Side-chain replacements in a nanobody directed at a MORN repeat protein

The target is a MORN repeat-containing protein from Actinomycetes, possibly a single domain of it.

Target sequence: MRTRARVGIVAAMATVLVGATSTAAYADYYTSGCRNAYNDSGGLDCWVMFWKDGIALGGGEFHAYGEHLFAYDSWADGRGVYVGATWWEGSYKHSNGFKLTSGANTSRTLDLGNIPEGTSVTFTSCQTDDGALLNCRTQTARA

Starting nanobody: QVQLQESGGGLVQPGGSLRLSCAASGTTVRENSMGWYRQAPGKERELVASIFVSGGTAYAESVEGRFTISRDNVKNTLYLQMNSLKPEDTAMYYCRDLRHNSWGQGTQVTVSS

Computed backbone of the complex, before any changes:
């Protein structure tokens, strides 16, 4: 890297601060957690919510009861939300997920099908940007 | 069909408290992620607090420590307890069923001396 200030050499003639303005839509922190499922003995629900400047952008959830993924968007200019789940049944790896790219105040649920009780499920939620996954958070849930 | 009806708004002095209620029908507050949102004049509607299916909660930074979201599964009602109210909390407050993307009509909260 030629400069520490994130200014390009091409822009040296007019020192331009390029940095954070190009990423203003990225979350600057998340809140997340997992908790024993209320209606599914042995299940563990997990959730992630993305935030920017104190404003909720959206988030995702894994629900052990009904074995589904849920994503929602809470901000008009926010990026999309990705949710995904991966788990093993014996030697077979299963994976499913979706990107919620609809506008603000939308939501979607994906049914993962039957997952054996007690199966560890790797739950990942990310922001999306033109199909790319950003700011991903991964947690271990349980069906 | 999901129906959400908010109540409990009103005029209150700075530092005061209000409790908002959202009576739900056609949905179950225990089994769906729910949220409270607010919209001040000239601003975008923003999330204030969510309660997830698991019972976990999340709060906007501006209200954390002052507001508490909860639910009564018997009455099928979502609540927002608002303490230490500030003029900046003045807004129309809406209940949302996040799964069904359904909204109530809103209840006005005005914090003014």
């Amino acid at each position: 890297m030629r400069t520490r200030a994130r200014v390009g050499i091409v822009a040296a003639m007019a020192t331009v601060l390029v940095g954070a303005t190009s990423t203003a839509a990225y979350a600057d922190y998340y809140t997340s957690g997992c908790r024993n499922a209320y209606n599914d003995s042995g299940g563990l629900d997990c959730w992630v919510m993305f935030w920017k400047d104190g404003i909720a952008l959206g988030g995702g959830e894994f629900h052990a009861y009904g074995e589904h993924l849920f994503a929602y968007d809470s901000w008009a200019d926010g990026r999309g939300v990705y949710v995904g789940a991966t788990w093993w049944e014996g030697s077979y790896k299963h994976s499913n997920g979706f990107k919620l790219t609809s506008g603000a105040n939308t939501s979607r649920t994906l049914d993962l099908g039957n997952i054996p009780e007690g199966t560890s499920v790797t739950f990942t939620s990310c922001q999306t940007d033109d199909g790319a996954l950003l700011n991903c958070r991964t947690q271990t849930a349980r069906a | 069909q999901v129906q959400l009806q908010e109540s409990g708004g009103g005029l209150v002095q700075p530092g005061g408290s209000l409790r908002l209620s959202c009576a739900a029908s056609g949905t179950t507050v225990r089994e769906n992620s729910m949220g409270w949102y607010r919209q001040a004049p000239g601003k975008e509607r923003e999330l204030v607090a969510s309660i997830f299916v698991s019972g976990g909660t999340a709060y906007a930074e501006s209200v954390e420590g002052r507001f508490t979201i909860s639910r009564d599964n018997v009455k099928n009602t979502l609540y927002l307890q608002m303490n230490s109210l500030k003029p900046e909390d003045t807004a129309m407050y809406y209940c949302r069923d996040l799964r069904h993307n359904s909204w109530g009509q809103g209840t006005q909260v005005t914090v003014s001396s």

The site lies mainly on strands, which present the aromatic Trp47, Trp51, Phe70 and Tyr72 alongside Met49, Thr31, Arg35, Glu61 and Ser107, with loops adding Tyr38, Asp73 and Asn105. All structures here are predictions, and every outcome is computed from them, not measured. Each step makes replacements in the parent, the best nanobody so far. Numbering is sequential along each chain, without an antibody numbering scheme.

In the first step, Gly55Phe with Asn101Asp is predicted to make binding much weaker. In the parent, Gly55 of CDR2 grazes target Arg35, while Asn101 of CDR3 hydrogen-bonds to the backbone of target Asn105 and rests on Thr106. Aspartate lacks asparagine's donor group, which may matter, but the variant cannot be placed reliably and the cause stays open.

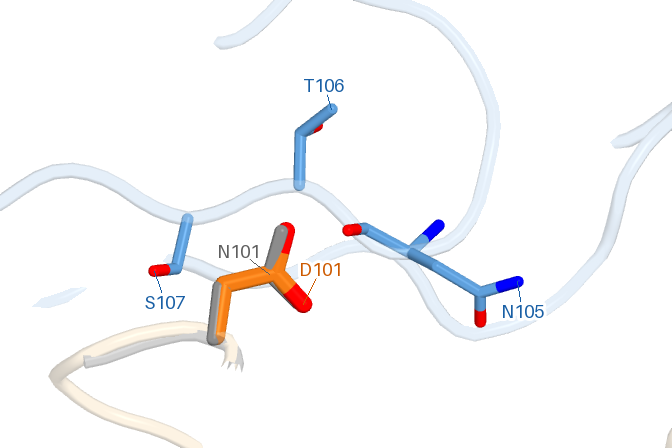
Asn101Asp overlaid on the parent's pose near target Asn105, Thr106 and Ser107, with the old side chain gray, the new one orange and target residues blue. In every panel, a dashed line is a polar contact in that particular model; the discussion ignores those that don't recur across predictions.

Phe52Ile with Ala58Asn, both in CDR2, seems in the model to help binding greatly. Ile52 retains contact with target Trp47 and Glu61 but leaves Met49. Asn58 stays against Met49 and adds hydrogen bonds to target Thr31 and Trp47, which alanine's methyl cannot form. These bonds plausibly contribute, although the replacements are not tested separately. Both pass into the new parent.

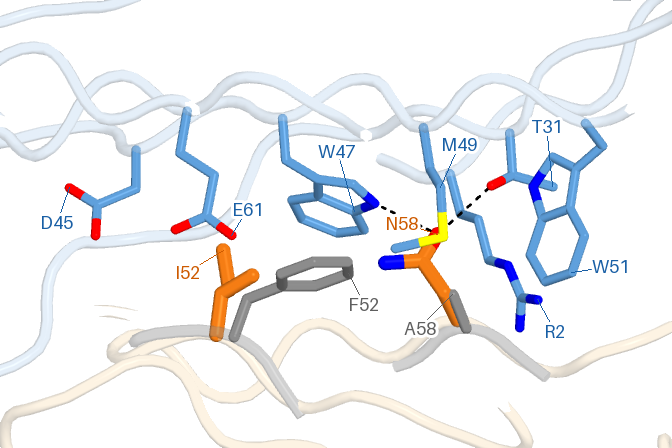
Phe52Ile and Ala58Asn beside target Thr31, Trp47, Met49 and Glu61.

Leu98Phe, in CDR3, brings a predicted gain in affinity and is kept. Both side chains lie against target Phe70 and Tyr72, and the backbone hydrogen bond to target Ser107 persists. With the partners unchanged, the likely explanation is that a broad ring fits this aromatic patch better than a branched chain.

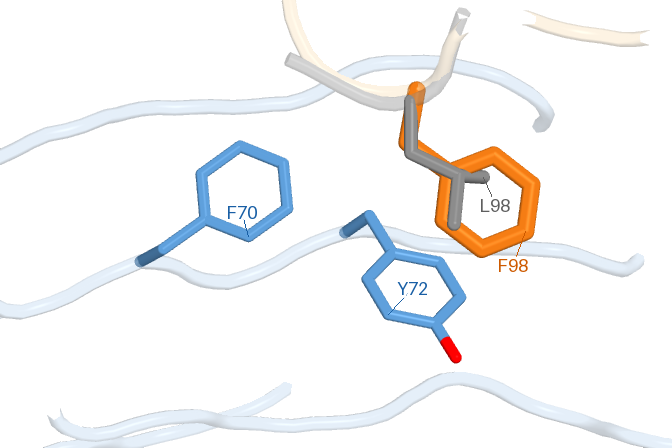
Leu98Phe against target Phe70 and Tyr72.

Asn58Ser with Phe98Arg makes modelled binding far weaker. The shorter Ser58 still bonds to target Thr31 but no longer to Trp47. Arg98 lies along target Phe70 and Tyr72 and hydrogen-bonds to the latter, yet puts a charge where a ring sat. Either change could be responsible, and the parent stands.

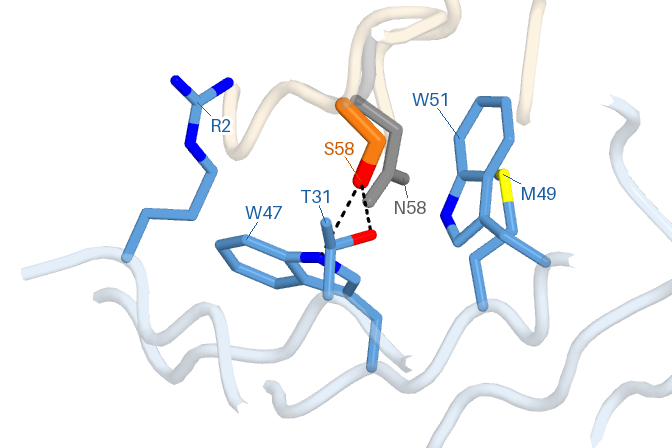
Asn58Ser near target Thr31, Trp47 and Met49.

Asn58Arg with Tyr59Phe appears to hurt predicted binding severely. Arginine replaces the compact amide that bonds to target Thr31 and Trp47, and phenylalanine removes the hydroxyl of a residue that only brushes target Arg2 and Trp51. Crowding at position 58 is conceivable, but no dependable pose emerges to show it.

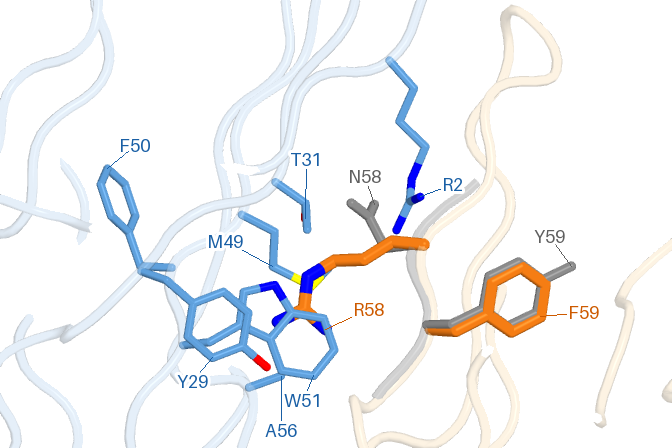
Asn58Arg and Tyr59Phe overlaid on the parent's pose near target Arg2, Thr31, Met49 and Trp51.

Val53Gln with Arg99Ile gives a large computed loss in affinity. Val53 of CDR2 hardly meets the target, whereas Gln53 reaches its His63 and Phe70 and forms a backbone hydrogen bond with Glu61. Ile99 of CDR3 keeps contact with target Phe70 and adds Tyr72, but the backbone bond to Ser107 disappears. That loss may outweigh the extra packing.

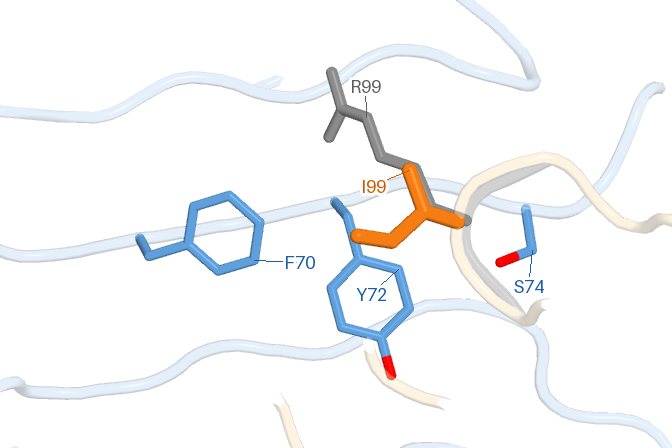
Arg99Ile near target Phe70, Tyr72 and Ser74, with the parent overlaid on the new pose.

Ser54Gly with Thr57Leu, both in CDR2, is expected to weaken binding considerably. Ser54 sits against target Arg35 and Asp45, with a backbone hydrogen bond to Arg35, while glycine only skims them. Leu57 forfeits threonine's backbone bond to target Arg2. The nanobody's Asn58 also loses its bond to target Trp47, suggesting a disturbance along the loop.

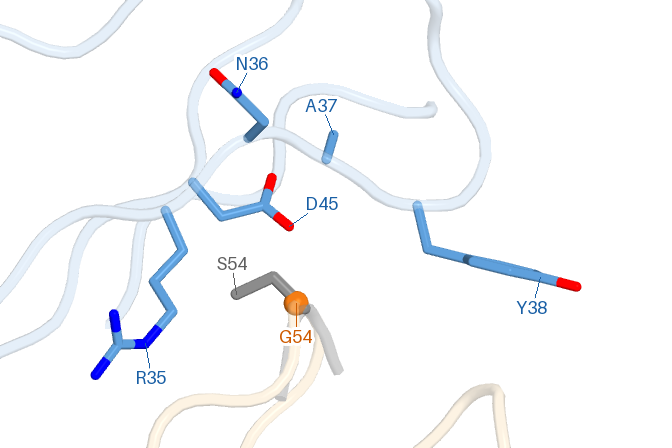
Ser54Gly beside target Arg35 and Asp45.

Ser54Asp with Gly56Asn seems, by prediction, to harm binding badly. Asp54 keeps the contacts with target Arg35 but leaves Asp45, perhaps through repulsion between carboxylates. Asn56, like the glycine before it, has little contact with the target. The nanobody's Asn58 again loses its bond to target Trp47.

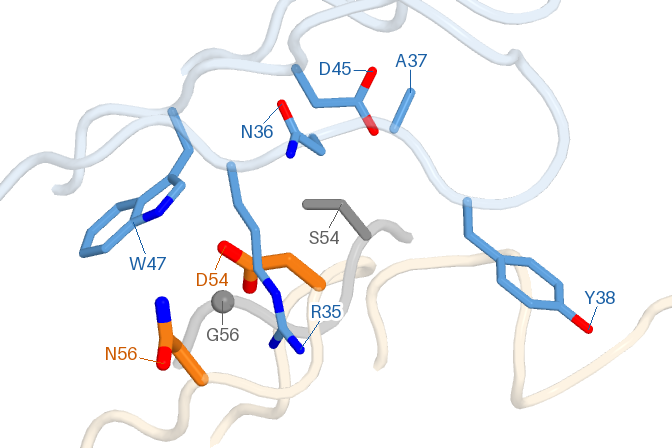
Ser54Asp and Gly56Asn near target Arg35, Asp45 and Trp47.

Ser50Thr with Arg96Gln produces a steep fall in predicted affinity. In the parent, Ser50 of CDR2 lies at the fringe of target Met49 and Tyr72, and Arg96 of CDR3 rests on target Asn105. Removing a positive charge near target Asp73 could be costly, but without a trustworthy pose this remains conjecture.

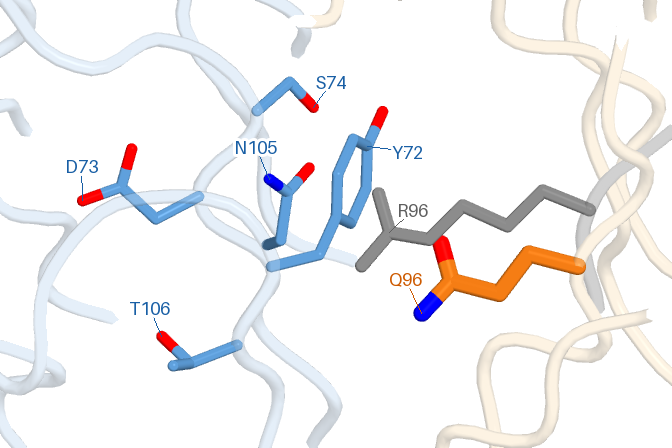
Arg96Gln near target Tyr72, Asp73 and Asn105.

Ser33Thr with Arg99Ser makes predicted binding stronger, and both are carried forward. Thr33 of CDR1 preserves the hydrogen bond to target Glu61 and now packs against it, presumably through the added methyl. Ser99 gives up contact with target Phe70 but, unlike isoleucine earlier, retains the backbone bond to Ser107. How the gain divides between them is unknown.

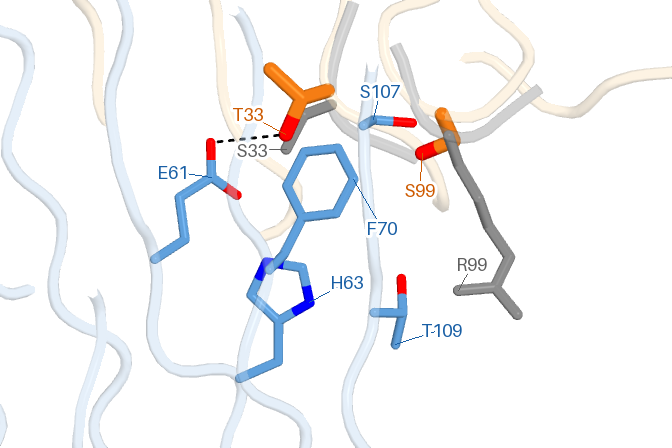
Ser33Thr and Arg99Ser near target Glu61, Phe70 and Ser107.

Asn58Gln appears to damage modelled binding greatly. Glutamine still bonds to target Thr31 and contacts Met49, and it reaches Arg2, but packing replaces the hydrogen bond to Trp47. This lone replacement suggests that one extra methylene is enough to misplace the amide.

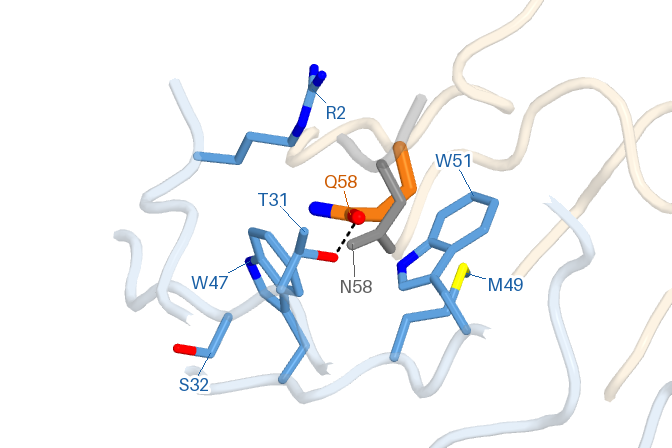
Asn58Gln among target Arg2, Thr31, Trp47 and Met49.

Thr57Gln with Asn58Ile carries a predicted loss in affinity. Position 57 is peripheral before and after. Ile58 lies against target Trp47 and Met49, but its hydrocarbon side chain can bond to neither Thr31 nor Trp47. The penalty is milder than for Asn58Gln, so hydrogen bonds alone do not explain the ranking.

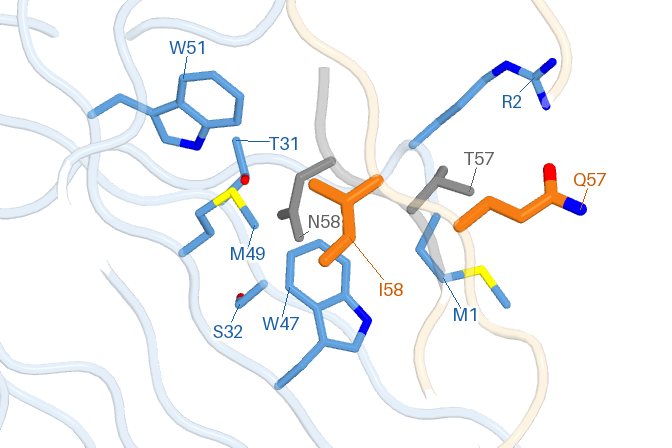
Thr57Gln and Asn58Ile near target Thr31, Trp47 and Met49.

Gly55Asp leaves computed binding about the same, and the parent is retained. Aspartate settles against target Arg35, which glycine only grazes, but forms no salt bridge. The position evidently accepts a small acidic side chain without benefiting from it.

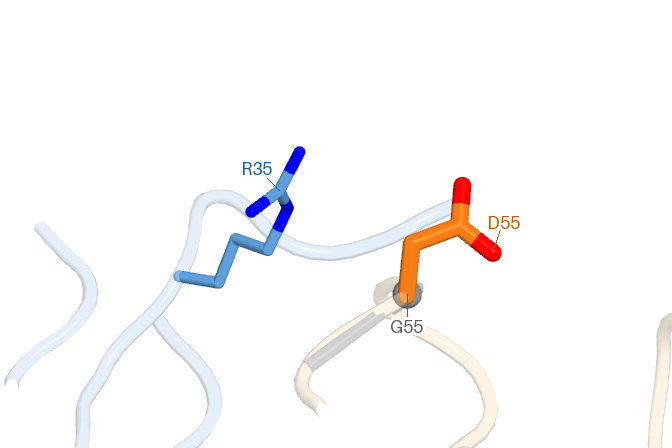
Gly55Asp beside target Arg35.

Ser50Tyr with Gly55Leu seems strongly detrimental to predicted binding. Both put bulk where small residues only just reach the target, at Met49 and Arg35 respectively. Either may lack room, but the variant has no reliable pose to distinguish them.

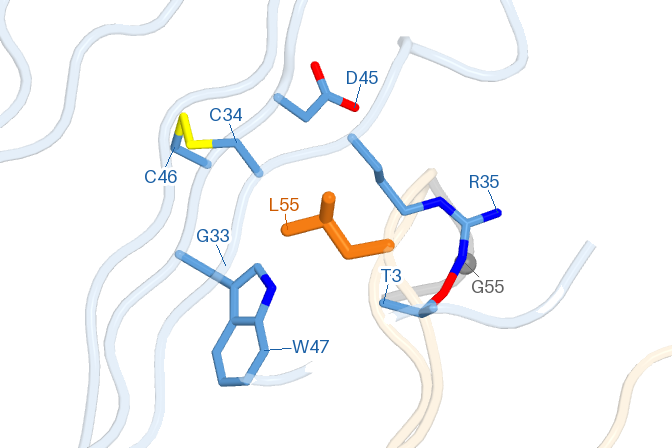
Gly55Leu near target Arg35, Asp45 and Trp47.

Ser54Gly alone lowers the expected affinity. Glycine keeps the backbone hydrogen bond to target Arg35 and adds one to Asp45, but serine's packing on both is gone, as is a salt bridge between the nanobody's Glu64 and target Arg4. Lost packing or a more flexible loop may account for the decline.

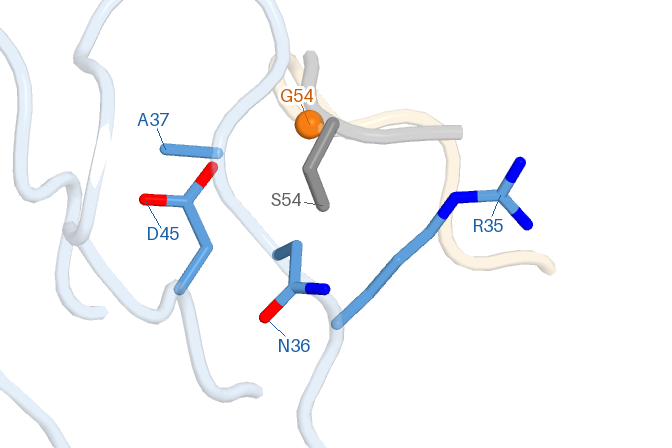
Ser54Gly near target Arg35, Asn36, Ala37 and Asp45.

The best design overall therefore carries Ser33Thr, Phe52Ile, Ala58Asn, Leu98Phe and Arg99Ser. It has a confidently modelled interface and is predicted to bind far better than the starting nanobody.

Final nanobody: QVQLQESGGGLVQPGGSLRLSCAASGTTVRENTMGWYRQAPGKERELVASIIVSGGTNYAESVEGRFTISRDNVKNTLYLQMNSLKPEDTAMYYCRDFSHNSWGQGTQVTVSS

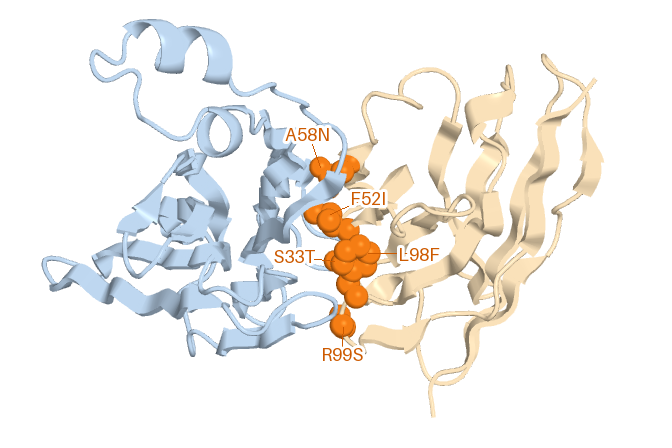
The final complex, with the target pale blue, the nanobody pale orange and the side chains that differ from the start as orange spheres.

The predictions favor a binder that engages this target through both CDR2 and CDR3. The clearest preferences are for asparagine at position 58, whose short amide bridges target Thr31 and Trp47, phenylalanine at 98 against target Phe70 and Tyr72, and serine at 54 against target Arg35 and Asp45. Ile52 on target Trp47, Thr33 on target Glu61 and Ser99, with its backbone bond to target Ser107, are favored only as members of pairs. The final model also draws on framework Leu47, over target Met49 and Trp51, on Arg96, paired with target Asp73, and on Asn101, bonded to target Asn105 and Ser107.

The predictions argue against lengthening the amide at 58 or removing the side chain at 54. Less certainly, because they appear only in pairs, they disfavor other substitutes at 58, bulky residues at 50 and 55, aspartate at 54 or 101, glutamine at 96, arginine at 98 and isoleucine at 99. Throughout, added contact is a poor guide to predicted affinity when it comes at the expense of a well-placed hydrogen bond.